What a minibinder needs to fit a DUF5678 domain

How can a small protein grip a surface that is both greasy and charged? The target is a DUF5678 domain-containing protein from Chloroflexota, possibly just one domain of it. Its mostly helical site mixes leucines, valines and aromatic rings with acids and bases, so a binder must cover nonpolar surface without stranding charges away from water.

Target sequence: MNTAAKSTDLREDAQLVIDVLSEKENIQLDYSADSVSWLDAYIEEHRAQLDEREKSLLQEKFGAFFGESIRHNYGGRWVKVNSDRWMIVFDEERQMSPFEIIGEHLDHHIELTEVFEHLPDYIHARRN

Starting binder, 85 residues: SKKTMEEIKELVKERLDEILDNDDSDEEVIKKLDKLADEVEELMEESEESESKANDLLFQIAILKPAIGYEPKKEAIERFKKYLN

Every structure and outcome here is a computer prediction, and none has been measured. Each step changes the binder and is compared with the working design, the best one so far.

1. Q: What happens when Leu58 goes to Ile in the binder's third helix? A: Predicted binding is far weaker. Leu58 rests against the target's Leu57, but the variant cannot be placed reliably on the target. Isoleucine is just as greasy, yet branches closer to the backbone, which may suit the helix or its packing less well. Leucine stays.

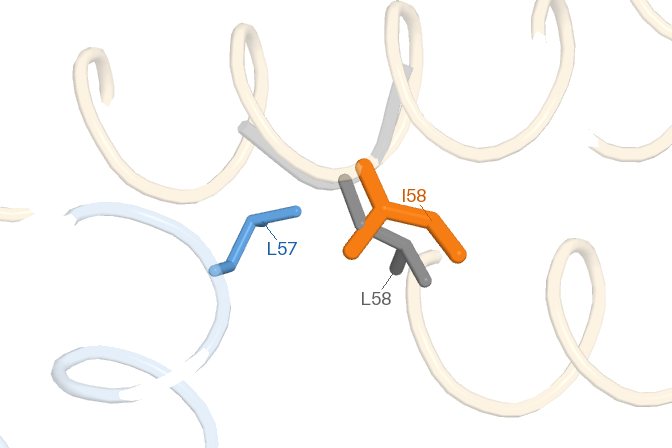
Leu58 to Ile beside target Leu57, with the old side chain gray, the new one orange and target residues blue, as in all the close-ups. The close-ups each come from a single predicted structure, whose polar contacts are dashed; the description keeps to bonds found in a majority of the models.

2. Q: How about Phe59 to Ser with Lys65 to Arg, in the same helix? A: The pair scores far below the working design and is dropped. Phe59 lies among the target's Leu16, Val17, Leu58, Lys61 and Phe62, while Lys65 forms a salt bridge with target Glu54. No dependable complex emerges. Arginine keeps the charge, so losing the ring is the likelier cause, though the two are not separated.

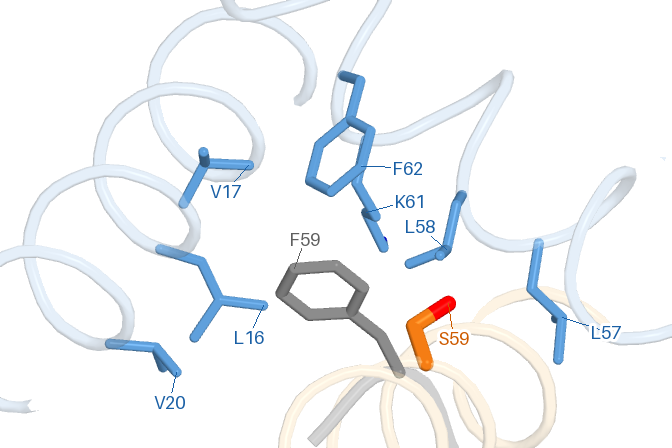
Phe59 to Ser, with target residues including Leu16, Val17, Leu58 and Phe62.

3. Q: What follows from Asp56 to Glu with Phe59 to Tyr? A: Predicted affinity decreases sharply, and neither is kept. Asp56 pairs with target Lys61 but also sits near the acidic target Asp13. The new binding arrangement is too uncertain to read. Glutamate retains the negative charge on a longer arm, and tyrosine brings a hydroxyl to a largely oily patch; either could be costly.

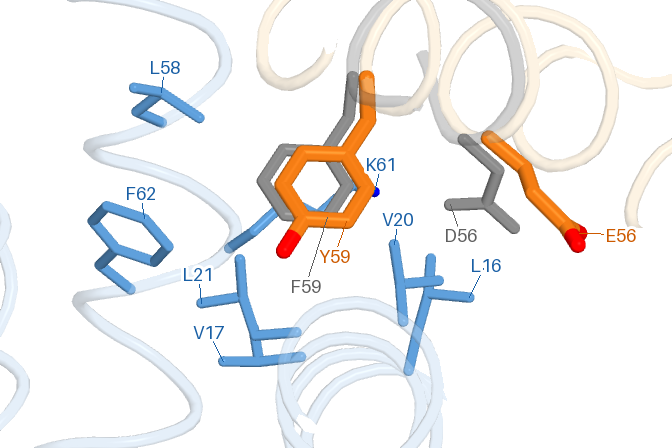
Phe59 to Tyr and Asp56 to Glu, with target residues including Val17, Val20, Lys61 and Phe62.

4. Q: What do Ala54 to Gly and Asp56 to Asn do in the third helix? A: Predicted binding is stronger, and both enter the working design. Binder position 54 has no lasting contact before or after. Asn56 still touches target Leu16 and trades the salt bridge with target Lys61 for a hydrogen bond, shedding the repulsion from target Asp13. That relief is a plausible explanation, although glycine may contribute.

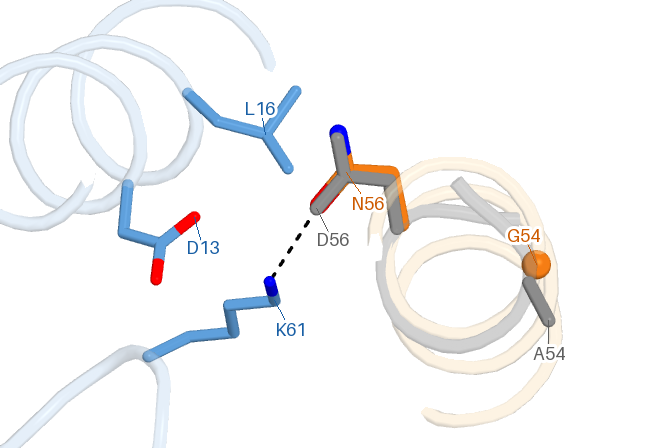
Asp56 to Asn and Ala54 to Gly, with target Asp13, Leu16 and Lys61.

5. Q: Where do Asn55 to Gln and Lys65 to Ile lead? A: They are expected to hurt badly and are discarded. Asn55 touches target Leu57 and hydrogen-bonds to target Glu60, whereas the longer glutamine only grazes them. Isoleucine cannot reproduce the salt bridge from Lys65 to target Glu54. Two polar links vanish together, so their shares of the loss are unknown.

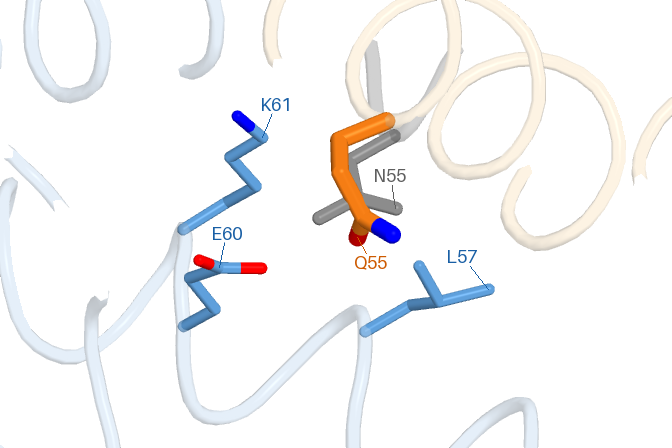
Asn55 to Gln, with target Leu57, Glu60 and Lys61.

6. Q: And Ile63 to Asp, midway along that helix? A: This scores far below the working design, so isoleucine remains. Ile63 nestles against the target's Val20, Leu21 and Lys24, while the variant finds no convincing placement. A carboxylate is expensive to strip of water, and the target's valine and leucine probably offer nothing in return.

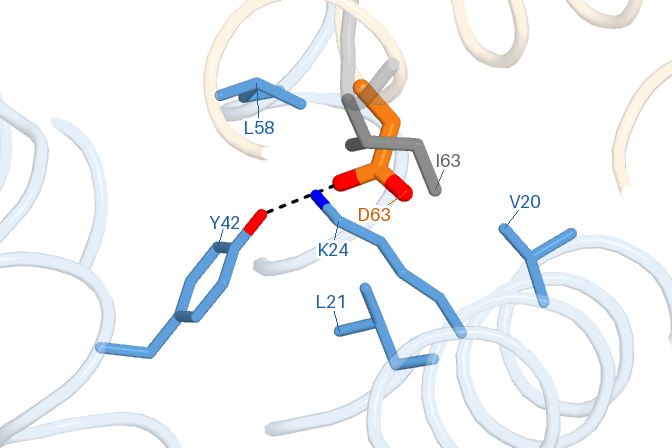
Ile63 to Asp, with target Val20, Leu21, Lys24, Tyr42 and Leu58.

7. Q: What comes of Glu41 to Gln, in the second helix, with Lys65 to Gly? A: Predicted binding is much weaker, and both are set aside. The original residues form salt bridges, Glu41 with target Arg53 and Lys65 with target Glu54. The variant has no trustworthy docking position. Both charges are gone, and glycine may also loosen the helix.

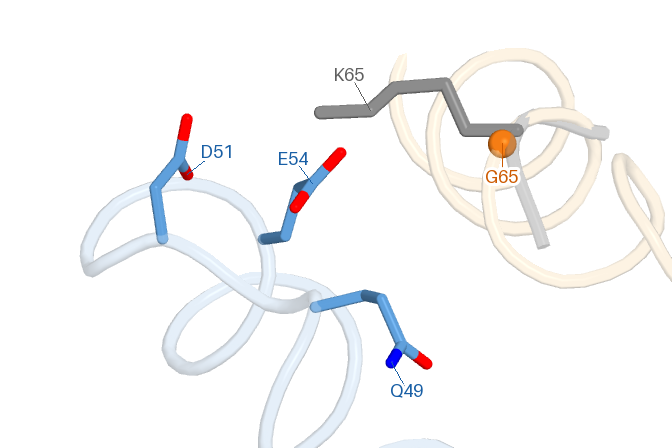
Lys65 to Gly, with target Gln49, Asp51 and Glu54.

8. Q: How does the binder fare with Gly69 to Asn and Tyr83 to Phe? A: Predicted affinity increases, and both are carried forward. Position 69, late in the third helix, shows no consistent contact with either residue at this step. In the fourth helix, Tyr83 hydrogen-bonds to target Glu23 and the backbone of target Asp19. Phenylalanine gives up those bonds, still touches both residues and adds target Val20, which binder Phe59 now reaches too. Better nonpolar coverage may be the reason, but Asn69 cannot be ruled out.

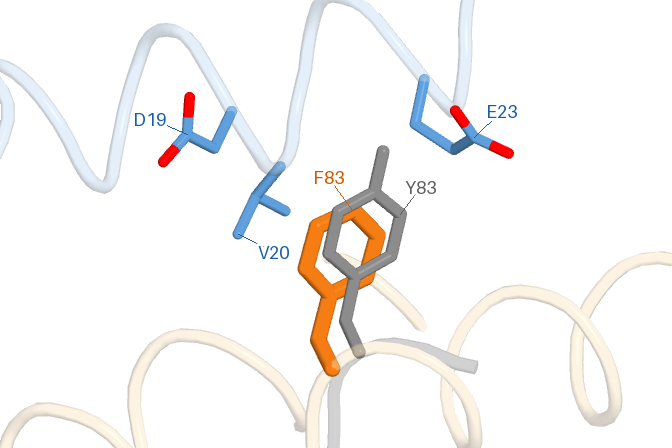
Tyr83 to Phe, with target Asp19, Val20 and Glu23.

9. Q: What about Ala37 to Leu, in the second helix, with Tyr70 to Met at the end of the third? A: The variant scores far lower and is left behind. Leu37 meets target Arg53 more fully than alanine does. Met70 keeps tyrosine's contact with target His46 but loses both packing and a hydrogen bond with target Glu45. Binder residues 55, 59 and 62 also lose contacts, suggesting a wider shift that either change might cause.

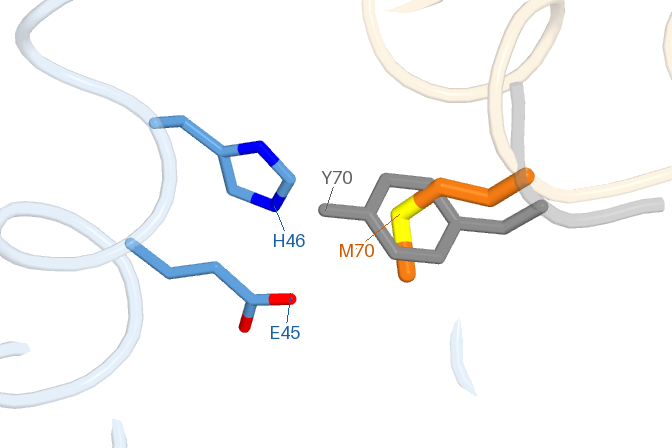
Tyr70 to Met, with target Glu45 and His46.

10. Q: What does Pro66 to Leu do within the third helix? A: It is expected to help, and it joins the working design. Proline touches only target His46, while leucine also reaches target Tyr42 and Leu50. The gain belongs to this single change, and comes even though binder Tyr70 loses its hydrogen bond to target Glu45. Leucine probably fills the nonpolar space better, and it supplies the backbone NH that proline lacks.

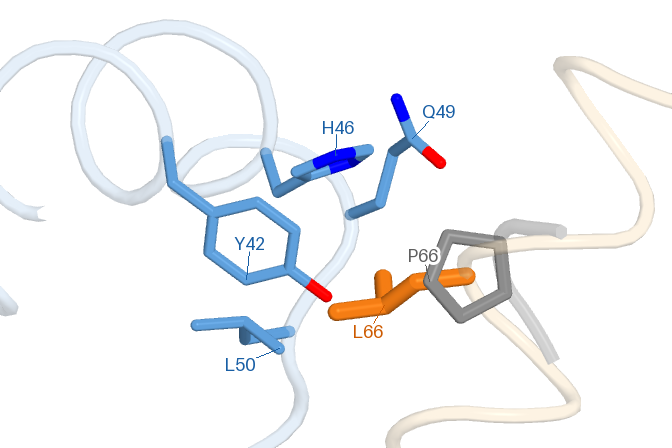
Pro66 to Leu, with target Tyr42, His46, Gln49 and Leu50.

11. Q: What is the effect of Phe59 to Trp with Tyr70 to Ile? A: Predicted binding is about the same, so the working design stands. Tryptophan keeps all of phenylalanine's partners and adds target Leu21 and Leu57. Ile70 loses tyrosine's contacts with target Glu45 and His46. There seems to be room for a larger ring at position 59, though a gain and a loss could be cancelling.

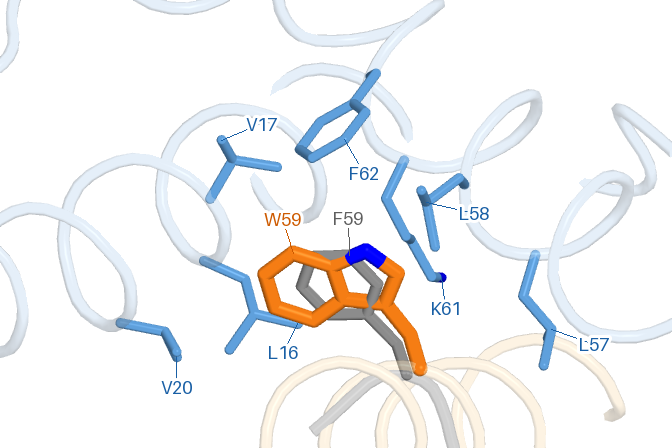
Phe59 to Trp, with target residues including Leu16, Val20, Leu57 and Phe62.

12. Q: And Arg79 to Asn, in the fourth helix? A: It scores roughly level and is not adopted. Arginine lies along target Glu23 and Lys24, which the shorter asparagine no longer holds. Meanwhile binder Tyr70 gains a hydrogen bond to target Glu25, and binder Glu71 a salt bridge to target Lys24. Either these compensate or the arginine contributes little.

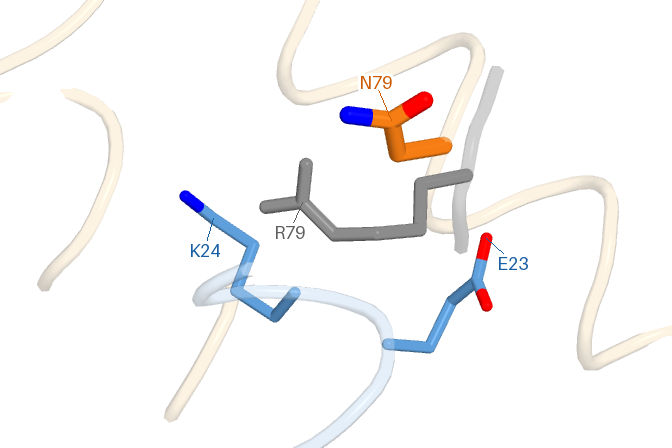
Arg79 to Asn, with target Glu23 and Lys24.

13. Q: What results from Tyr70 to Leu with Phe83 to Thr? A: Predicted affinity hardly moves, and the working design keeps both rings. Leu70 only brushes tyrosine's partners, target Glu45 and His46. Thr83 leaves target Asp19 and Glu23 and scarcely reaches target Val20. The thinner contacts do not explain the tie, but it suggests that neither ring is essential here.

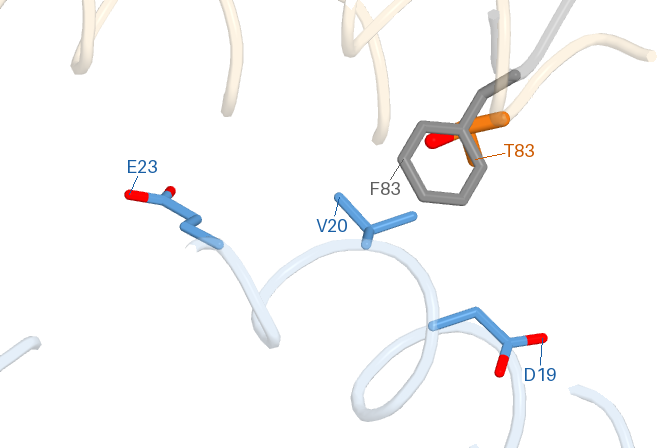
Phe83 to Thr, with target Asp19, Val20 and Glu23.

14. Q: How do Asn55 to Phe and Ala67 to Trp play out in the third helix? A: Predicted binding is weaker, so neither stays. Phe55 cannot make asparagine's hydrogen bond to target Glu60 and only skims the surface. Trp67 keeps alanine's contact with target Lys24 and adds target Val20, but binder Gln60 loses that valine and binder Ile63 loses target Tyr42. The extra bulk may be displacing existing contacts.

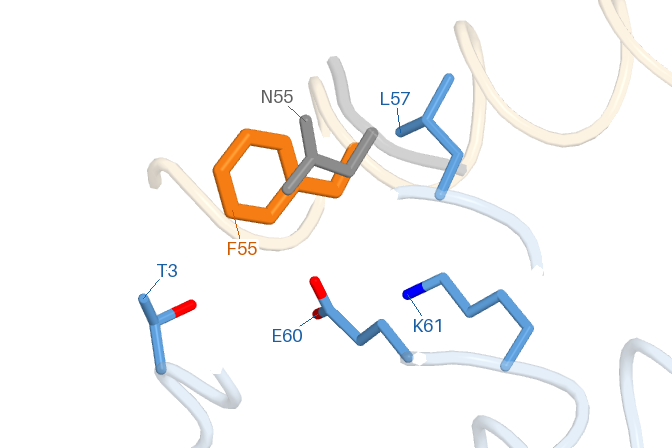
Asn55 to Phe, with target Thr3, Leu57, Glu60 and Lys61.

15. Q: What about Leu66 to Phe with Ala67 to Leu? A: The pair scores below the working design and is not retained. Phe66 keeps leucine's three partners and adds target Leu58, while Leu67, like alanine, touches target Lys24. Binder Lys65 loses its packing against target Glu54, and binder Arg79 slips from target Lys24. Crowding by either larger side chain is a possible cause.

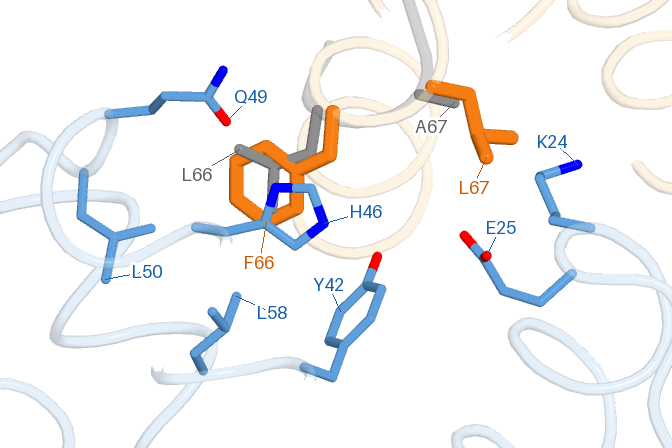
Leu66 to Phe and Ala67 to Leu, with target residues including Lys24, Tyr42, His46, Leu50 and Leu58.

16. Q: What does Leu58 to Ile do in the present working design? A: Predicted affinity decreases, though less steeply than in step 1, and leucine stays. Isoleucine still touches target Leu57, but binder Asn55 loses its hydrogen bond to target Glu60, binder Phe59 leaves target Val17, and binder Lys65 no longer lies snugly against target Glu54. The altered branching may subtly reseat the helix.

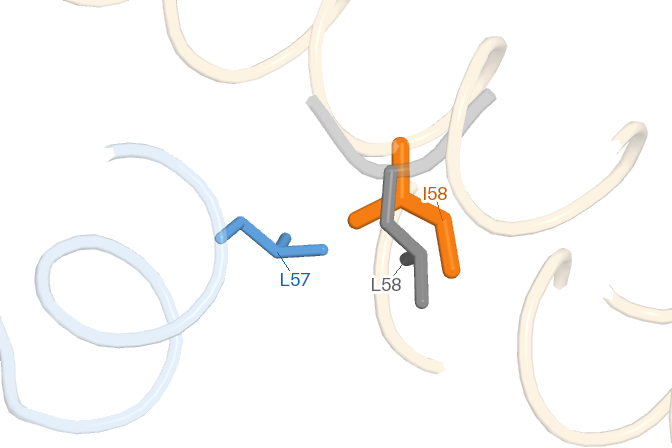
Leu58 to Ile, with target Leu57.

17. Q: What happens with Leu66 to Pro and Phe83 to Tyr? A: Restoring these starting residues is expected to hurt, and the working design is unchanged. Proline gives up target Tyr42 and Leu50, keeping only His46. Tyr83 retains target Asp19 and Val20 but swaps Glu23 for Leu16. The result agrees with step 10, though it cannot tell us tyrosine's separate effect.

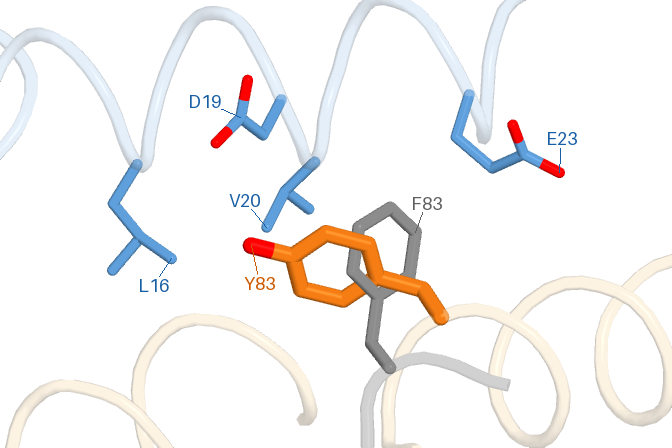
Phe83 to Tyr, with target Leu16, Asp19, Val20 and Glu23.

The best design overall comes from step 10 and carries Ala54 to Gly, Asp56 to Asn, Pro66 to Leu, Gly69 to Asn and Tyr83 to Phe. Its predicted binding is far stronger than the starting binder's. Its interface is modelled with confidence and includes a hydrogen bond from binder Asn69 to target Gln49.

Final binder: SKKTMEEIKELVKERLDEILDNDDSDEEVIKKLDKLADEVEELMEESEESESKGNNLLFQIAILKLAINYEPKKEAIERFKKFLN

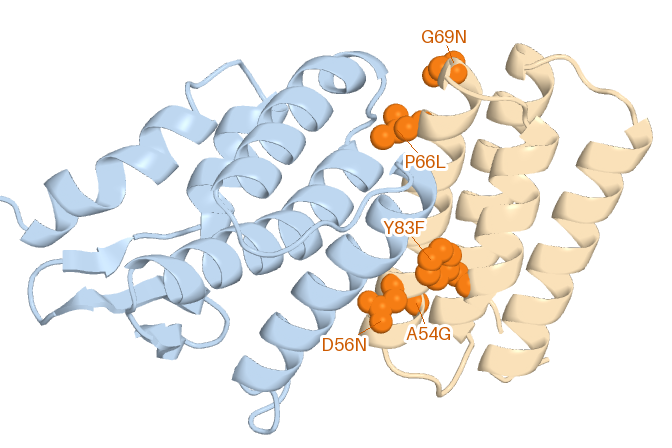
The final complex, with the target pale blue, the binder pale orange and side chains that differ from the start as orange spheres.

So what does this target want? The predictions favor a nonpolar stripe along the binder's third helix: phenylalanine or perhaps tryptophan at 59 among target Leu16, Val17 and Phe62, isoleucine at 63 against target Val20 and Leu21, and leucines at 58 and 66 against target Leu57 and the Tyr42, His46 and Leu50 patch, respectively.

Around that stripe they favor matched polar partners, although this evidence comes from paired changes. Binder Asn55 meets target Glu60, neutral Asn56 meets target Lys61, Lys65 meets target Glu54, and Glu41 meets target Arg53. Binder positions 70, 79 and 83 look more tolerant.

The clearest things to avoid are aspartate at 63, isoleucine at 58 and proline at 66. Less certainly, the predictions disfavor serine or tyrosine at 59, loss of the charge at 65 and added bulk at 67.